# Shaping a nanobody against a bacterial ASCH domain

A phenylalanine on a loop is the landmark of this site, an aromatic ring on a surface that also carries several lysines and arginines. The target is a bacterial ASCH domain-containing protein, and the binder is a nanobody (VHH). All structures and binding effects described here are computed, not measured.

Target sequence: MRILKLAVKEKYFNEIKQGTKTEEYRLVKKYWGKRLLKEYDEVHITLGYPRKDEKEKILKFKWASYEVKTIQHDEFGAAPVRVYAIKLEERIYD

Starting nanobody: DVQLVESGGGLVQAGGSLRLSCAASGFTFSDNDMYWGRQAPGKGREWVSGILVDPVIIAYASSVKGRFTISRDNAKNTLYLQMNNLKPEDTALYYCAKIDEGAPDRPTFDDYFYWGQGTQVTVSS

Folding the sequences together gives this model.
């Protein structure tokens, strides 16, 4: 099983947990371009770098897709940036 | 090595104009989205303007829209910011910036960009 792990700040973790945020963003650059070429089974959204037993700090989704788009979001200081928008569509519950 | 060197700052009276320049080297300038940011005394750094490539997108923070104009000259590897009708609240250290290729998983605004050293703009009333 190949898992894409994405650490996020608490604000965005809570929005993803509540279902009000359905995409996670990473800047279009070489590191993310290479990382997203791999085939994944799941994407895990984490609050920081939790221990294995801190299950409440991990949200799991089936890997679906991403798209490239330009956004203005407060996490980038409202600057317009190109991102990989990773879709968070199908949550996996333990 | 990436270098971004800003110039053109100075002291100007309110209502005046300045033109900032940013000389870029160490990367393919024409392939890169470019940005201006600023930091007023005692405040965090904020985005001012951006000029993105392919597709071309030009955008401004609401506080400067209609007064500032971003442009670039790819033949000279230079980014510009024309600042008109300057106000005392525009007083800040002005930086040019690009996306930092070497900083994955950094959730703060400052960490996503490579910043120059800045050029001081002081607007007197």
């Amino acid at each position: 099983m190949r898992i894409l792990k994405l650490a996020v700040k608490e604000k965005y973790f809570n929005e993803i947990k509540q279902g009000t945020k359905t995409e996670e963003y990473r800047l279009v650059k070489k590191y993310w371009g290479k990382r997203l070429l791999k085939e994944y089974d799941e994407v895990h959204i984490t609050l920081g770098y939790p221990r294995k037993d801190e299950k409440e700090k991990i949200l799991k989704f089936k890997w679906a897709s991403y798209e490239v788009k330009t956004i203005q979001h407060d996490e980038f200081g409202a600057a317009p940036v190109r991102v990989y928008a990773i879709k968070l569509e199908e949550r996996i519950y333990d | 090595d990436v270098q971004l060197v800003e110039s053109g700052g100075g002291l100007v009276q309110a209502g005046g104009s300045l033109r900032l320049s940013c000389a870029a080297s160490g990367f393919t300038f024409s392939d890169n989205d470019m940005y201006w940011g600023r930091q007023a005394p005692g405040k965090g750094r904020e985005w001012v303007s951006g000029i993105l490539v392919d597709p071309v997108i030009i955008a401004y923070a609401s506080s400067v829209k209609g007064r500032f104009t971003i442009s670039r000259d790819n033949a000279k590897n230079t980014l510009y910011l024309q600042m008109n009708n300057l106000k005392p609240e525009d007083t800040a250290l002005y930086y040019c910036a690009k996306i930092d290729e070497g900083a994955p998983d950094r959730p703060t605004f400052d960490d996503y960009f490579y910043w120059g050293q800045g050029t001081q703009v002081t607007v007197s009333s």

Residues are numbered sequentially along each chain, not by an antibody scheme. Initially, the binder's CDR3 loop meets that phenylalanine, target Phe76, along with target Arg26, Leu27 and Lys29 to Tyr31. CDR1, CDR2 and the framework gather around target Pro80 and Arg82. Each candidate is made from, and compared with, the best nanobody so far, called the reference.

## 1. Glu101→Ile + Phe109→Met

In CDR3, Glu101 lies against target Lys29 and hydrogen-bonds to the Lys30 backbone, while binder Phe109 rests on target Phe76 and Gly77. The pair is predicted to be strongly deleterious. No reliable pose emerges, so the loss could reflect the missing hydrogen bond, the missing ring or both.

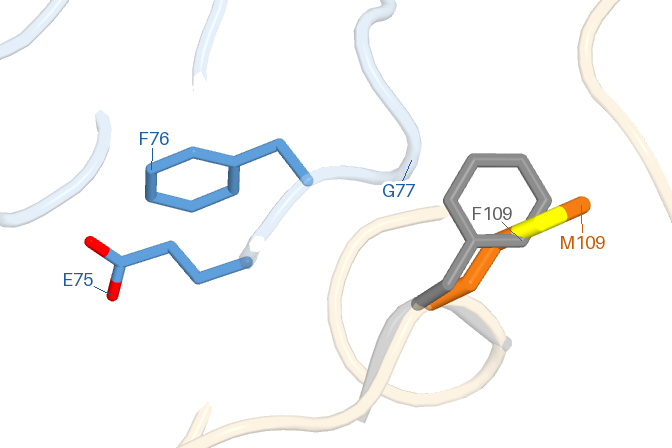
Phe109→Met overlaid on the earlier pose, with the old side chain gray, the new one orange, and target Glu75, Phe76 and Gly77 blue. Only one of the repeated predictions is pictured each time, with dashes for its possible hydrogen bonds; the description keeps to bonds found in a majority of the models.

## 2. Asp33→Tyr + Asp100→Leu

Asp33 in CDR1 forms a salt bridge with target Arg82, and the backbone of Asp100 in CDR3 hydrogen-bonds to target Lys29. Predicted binding is reduced. The candidate cannot be placed with confidence. Losing the charge pair is a plausible cause, though neither substitution is tested alone.

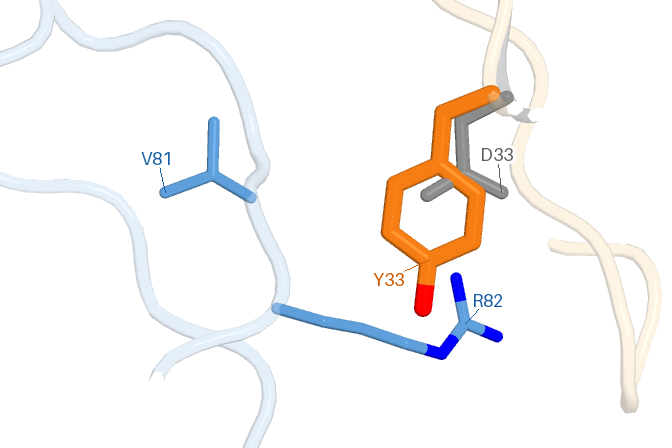
Asp33→Tyr overlaid on the earlier pose, beside target Val81 and Arg82.

## 3. Ile99→Glu

Ile99 in CDR3 leans on target Leu27. Glutamate here is computed to be highly unfavorable. Its pose is uncertain, but a carboxylate beside leucine would probably shed water without gaining a polar partner.

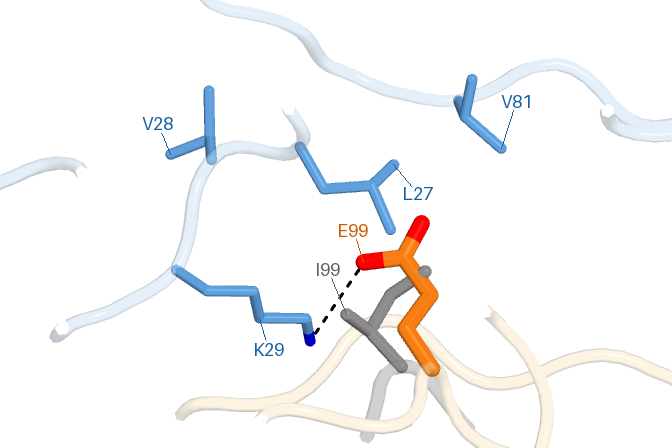
Ile99→Glu with target Leu27, Val28, Lys29 and Val81.

## 4. Asp54→Arg + Arg106→Tyr

Asp54 in CDR2 hydrogen-bonds through its backbone to target Arg82, while Arg106 in CDR3 has no stable partner. Together the substitutions are predicted to improve binding, and this candidate becomes the reference.

Tyr106 settles against target Ala7, Val8 and Lys9 and hydrogen-bonds to the Val8 backbone, whereas binder Arg54 only grazes target Arg82. Binder Tyr112 gains contact with target Glu75, but binder Asp105 loses its salt bridge to target Arg26. The new tyrosine contacts may explain the gain, although this pair alone cannot assign credit.

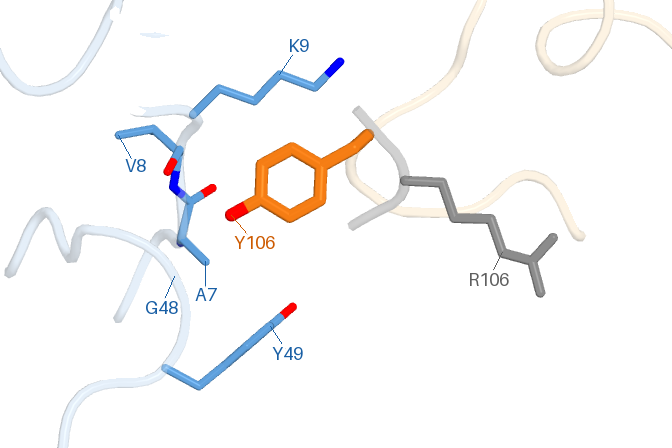
Arg106→Tyr with target Ala7, Val8, Lys9, Gly48 and Tyr49.

## 5. Asp100→Asn

In the new reference, Asp100 only brushes target Lys29. Its amide counterpart is predicted to be beneficial and is carried forward.

Asn100 is just as peripheral, but binder Asp105 now lies against target Arg26, regains that salt bridge and hydrogen-bonds to target Trp32. Some packing on target Ala7, Lys29 and Ala79 is lost. The benefit seems indirect: removing a charge may let CDR3 settle differently.

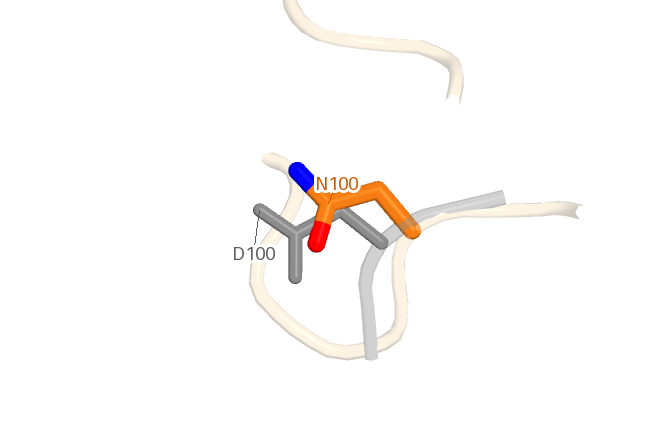
Asp100→Asn, with no target residue near enough to draw.

## 6. Pro55→Glu

The backbone of Pro55 in CDR2 accepts a hydrogen bond from target Arg82. The substitution is predicted to impair binding. Glu55 bonds to target Thr70 instead, and binder Leu52 no longer rests on Arg82. Proline's rigid ring may hold the loop in a shape that suits this arginine.

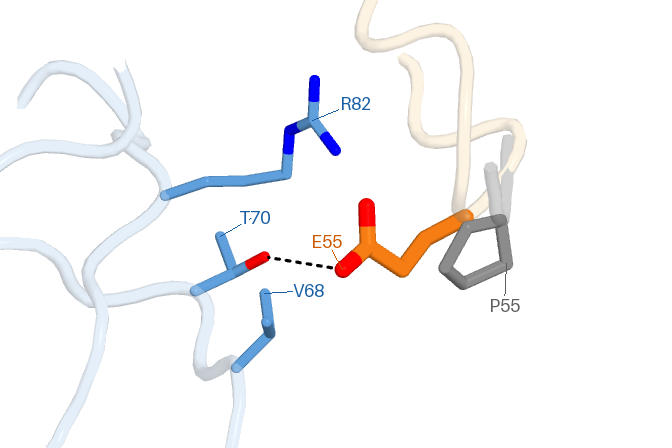
Pro55→Glu with target Val68, Thr70 and Arg82.

## 7. Thr108→Ser

Thr108 in CDR3 makes no lasting contact with the target. Predicted binding is essentially unchanged, and the reference stays. Serine finds no partner either, so the missing methyl group probably matters little.

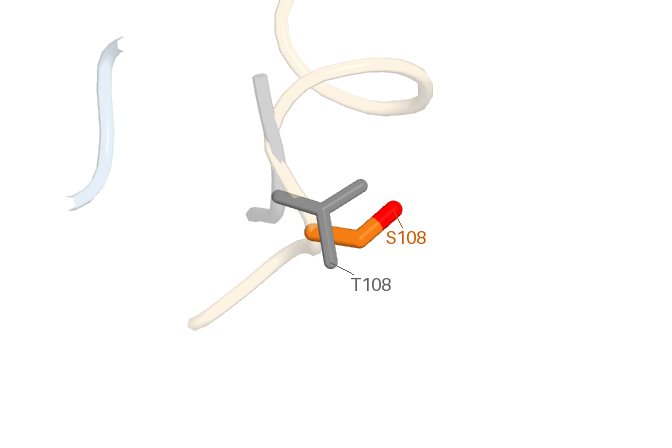
Thr108→Ser, with no target residue within drawing range.

## 8. Arg54→Asn

Binder Arg54 sits at the fringe of target Arg82. Asparagine is predicted to be neutral and is not adopted. Its contact is equally faint, suggesting that the positive charge contributes little.

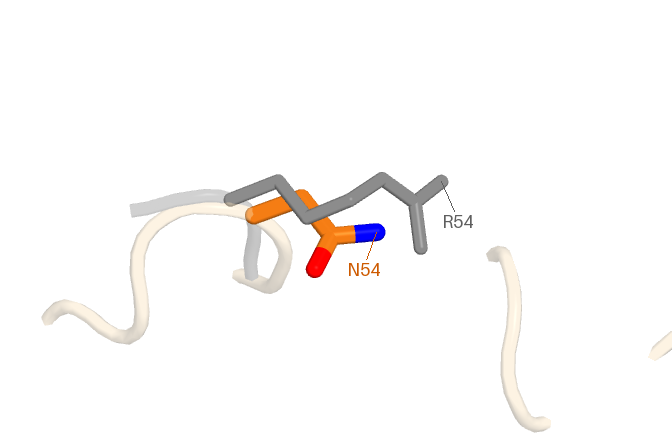
Arg54→Asn, with no target residue close enough to show.

## 9. Tyr112→Leu

Tyr112 in CDR3 rests on target Leu27 and Phe76. Leucine is computed to be favorable and enters the reference.

Leu112 keeps both partners and adds target Val81. Binder Pro107 also meets target Phe76, while binder Ile99 leaves target Leu27. A smaller, branched side chain probably fits this hydrophobic cluster better than a broad, flat ring.

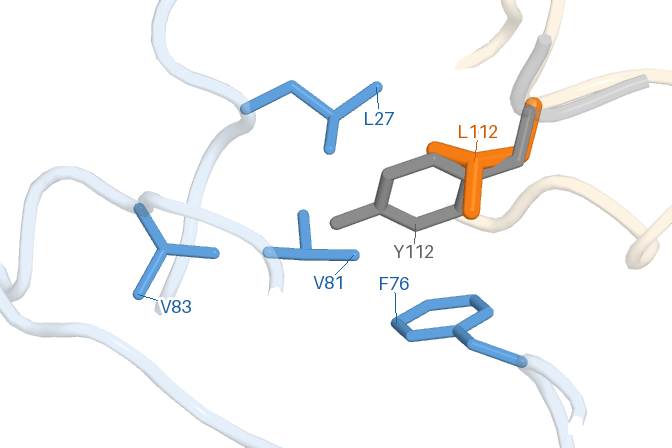
Tyr112→Leu with target Leu27, Phe76, Val81 and Val83.

## 10. Leu52→Phe + Glu101→Tyr

Leu52 in CDR2 contacts target Pro80 and Arg82, and Glu101 in CDR3 engages target Lys29 and Lys30 through packing and hydrogen bonds. Predicted binding is sharply reduced. Without a trustworthy pose, the cause stays open: either ring might crowd its neighbors, and tyrosine may fail to replace the carboxylate's hydrogen bond.

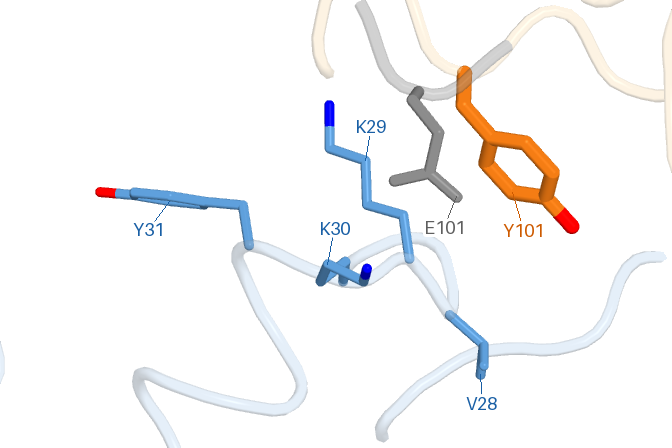
Glu101→Tyr with target Val28, Lys29, Lys30 and Tyr31.

## 11. Arg54→Asp

This candidate restores the starting residue where Arg54 skims target Arg82. The reversal is predicted to be neutral, so arginine stays. Asp54 also makes only marginal contact, despite its complementary charge. This points to Tyr106 as the likely source of the gain in candidate 4.

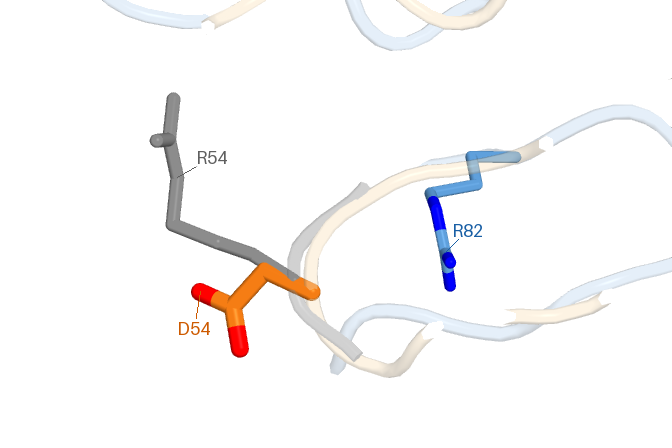
Arg54→Asp beside target Arg82.

## 12. Leu112→Trp

Leu112 nestles among target Leu27, Phe76 and Val81. Tryptophan is predicted to impair binding severely.

Trp112 keeps the first two contacts but misses Val81, and binder Asp105 loses its hold on target Arg26 and Trp32. Contacts gained elsewhere, with target Ala7, Val8 and Ala79, do not compensate. The bulky indole may displace CDR3.

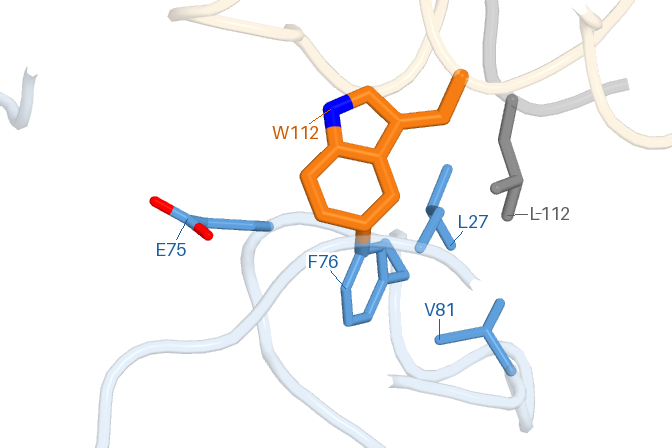
Leu112→Trp with target Leu27, Glu75, Phe76 and Val81.

## 13. Leu112→Phe

The same leucine, touching target Leu27, Phe76 and Val81, now becomes phenylalanine. This is computed to be strongly unfavorable. The Val81 contact disappears, and binder Pro107 parts from target Phe76. Tyrosine, tryptophan and phenylalanine all miss Val81, which suggests that shape matters here beyond hydrophobicity.

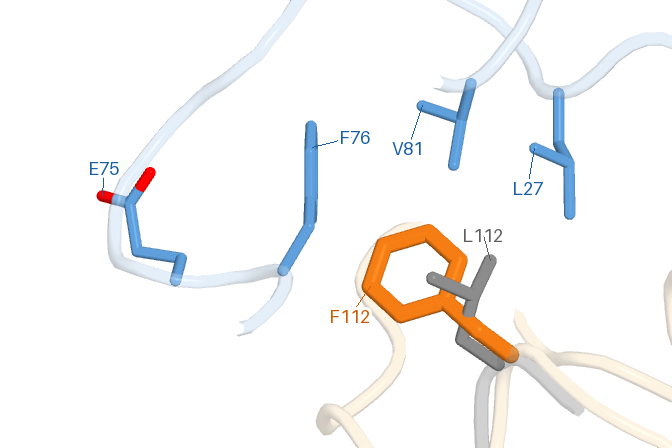
Leu112→Phe with target Leu27, Glu75, Phe76 and Val81.

## 14. Ala103→Asp

Ala103 in CDR3 uses its backbone to hydrogen-bond to target Lys29. Aspartate is predicted to be highly deleterious.

Asp103 gives up that bond and lies against target Tyr31. Binder Asn100 gains a backbone bond to target Lys29 as binder Glu101 loses one. Binder Asp105 trades its hydrogen bond to target Trp32 for one to target Tyr49 and loses its packing against target Arg26. The larger, charged side chain appears to rearrange the loop.

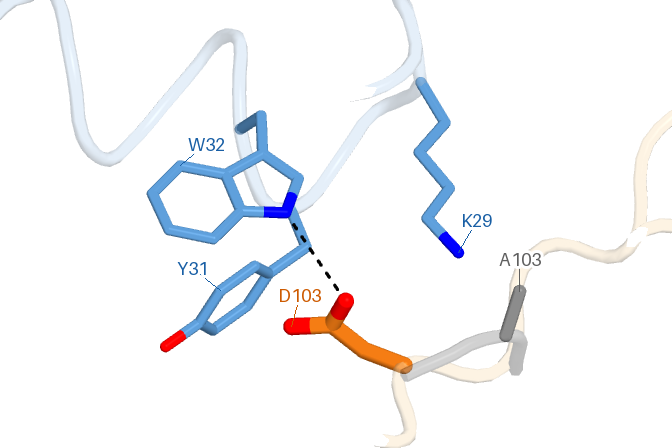
Ala103→Asp near target Lys29, Tyr31 and Trp32, with the old binder overlaid on the new pose.

## 15. Asn100→Ser + Tyr106→Val

Asn100 scarcely reaches target Lys29, whereas binder Tyr106 by now covers target Val8, Lys9 and Tyr12 and hydrogen-bonds to target Glu24. Predicted binding is greatly reduced.

Ser100 remains marginal, and Val106 has no consistent partner. Other binder residues lose a backbone bond to target Lys29, the salt bridge to target Arg26 and packing against target Val81. Valine lacks tyrosine's reach and hydroxyl, a plausible cause, but serine may contribute, since position 100 has already mattered with little direct contact.

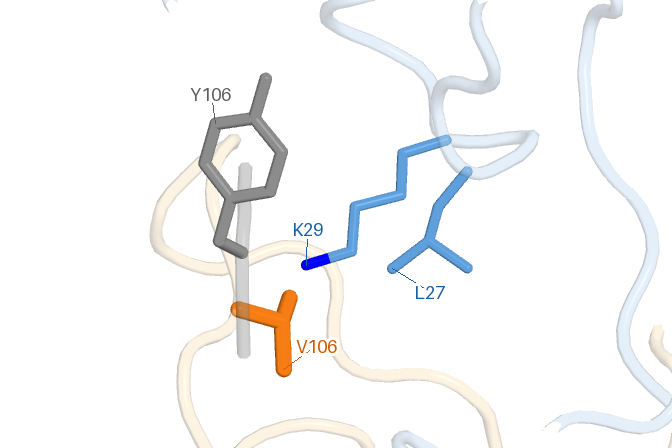
Tyr106→Val with target Leu27 and Lys29, the old binder overlaid on the new pose.

## 16. Pro107→Met

Pro107 in CDR3 sits against target Phe76. Methionine is computed to be very unfavorable. It contacts target Leu27 instead, and its neighbors shift: binder Asn100 and Pro104 gain contacts, while binder Glu101 and Asp105 lose some of theirs. Proline probably supplies both a surface for the target's ring and a restraint on the loop.

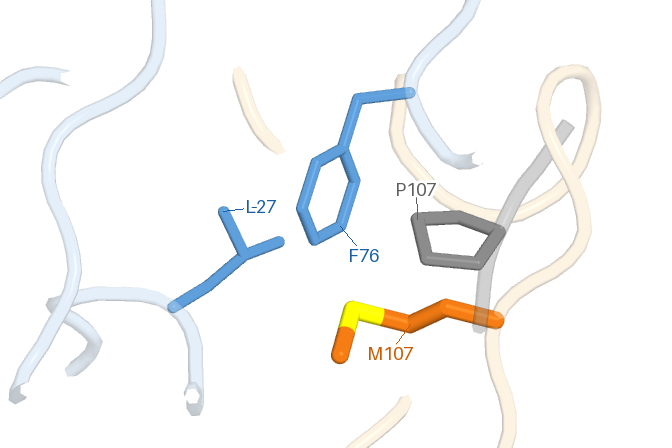
Pro107→Met with target Leu27 and Phe76.

## 17. Arg54→Gln

Arg54 has only a glancing contact with target Arg82. With glutamine, predicted binding is about the same, and the reference stands. Gln54 is similarly detached, consistent with a position that tolerates varied polar side chains.

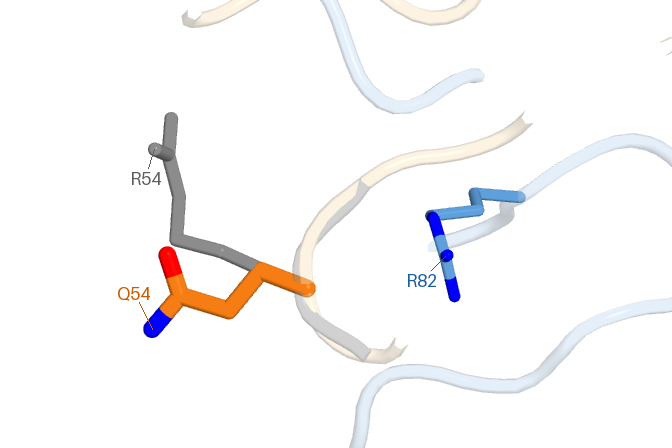
Arg54→Gln beside target Arg82.

## 18. Val53→Asp

Val53 in CDR2 makes a backbone hydrogen bond to target Arg82. The substitution is predicted to be neutral and is not kept. Asp53 loses the bond and forms no salt bridge. The contacts do not explain why this costs so little.

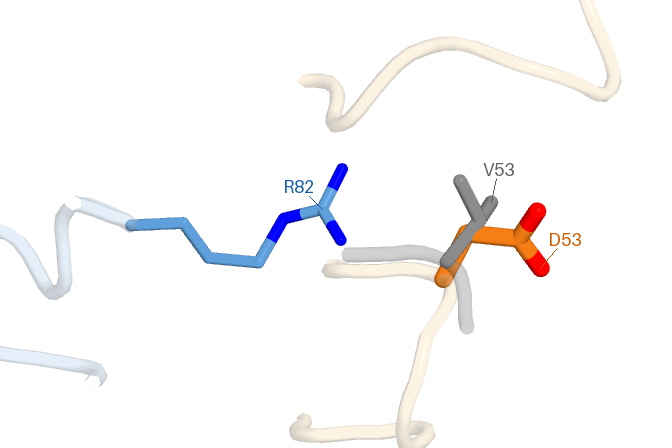
Val53→Asp beside target Arg82.

## 19. Asp105→Phe

Asp105 in CDR3 forms a salt bridge with target Arg26 and a hydrogen bond with target Trp32. Phenylalanine is predicted to impair binding greatly. Its ring touches target Arg26, Tyr31 and Trp32, but that packing apparently cannot replace the polar interactions.

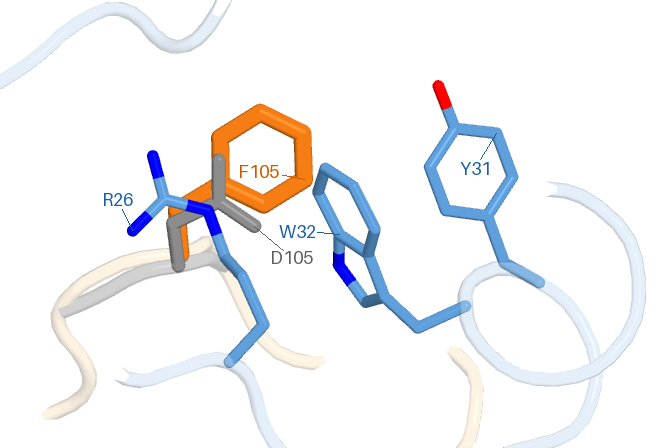
Asp105→Phe with target Arg26, Tyr31 and Trp32.

## The final design

Candidate 9 is the best overall, with predicted binding greatly improved over the start. It carries Asp54→Arg + Asp100→Asn + Arg106→Tyr + Tyr112→Leu, and its interface is modelled with confidence.

Final nanobody: DVQLVESGGGLVQAGGSLRLSCAASGFTFSDNDMYWGRQAPGKGREWVSGILVRPVIIAYASSVKGRFTISRDNAKNTLYLQMNNLKPEDTALYYCAKINEGAPDYPTFDDLFYWGQGTQVTVSS

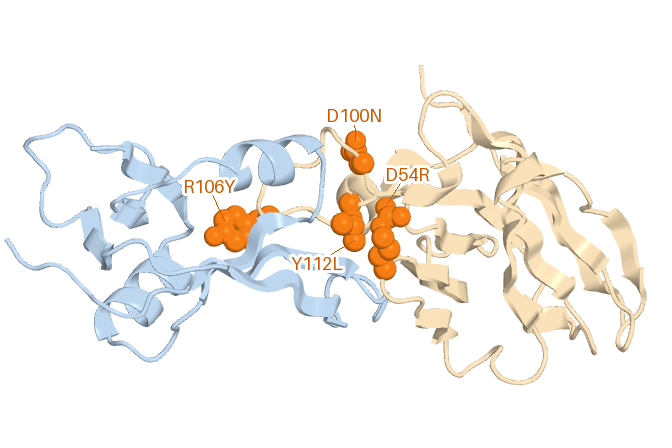
The final complex, with the target pale blue, the binder pale orange and side chains that differ from the start as orange spheres.

## What this target wants from a binder

In CDR3, the predictions favor leucine at 112 against target Leu27, Phe76 and Val81, tyrosine at 106 reaching target Val8, Lys9, Tyr12 and Glu24, and aspartate at 105 paired with target Arg26 and Trp32. Uncharged Asn100, small Ala103 and rigid Pro107 seem to keep this binder loop in register. Binder Ile99 is preferred to glutamate. Binder Glu101 and Phe109, facing target Lys29 and Phe76 respectively, look worth keeping, though they are replaced only in paired substitutions.

Around target Pro80 and Arg82, the modelled interface rests on the binder's acidic Asp33, aromatic Tyr35 and Trp47, and nonpolar Leu52 and Pro55. Of these, only Pro55 is tested alone. Binder positions 53, 54 and 108 tolerate the substitutions tried.

The predictions disfavor aromatic rings at binder positions 105 and 112, methionine at 107, and acidic side chains at 55, 99 or 103. Even on a site rich in lysine and arginine, a negative charge is expected to help only where it can reach a partner without disturbing the loop that carries it.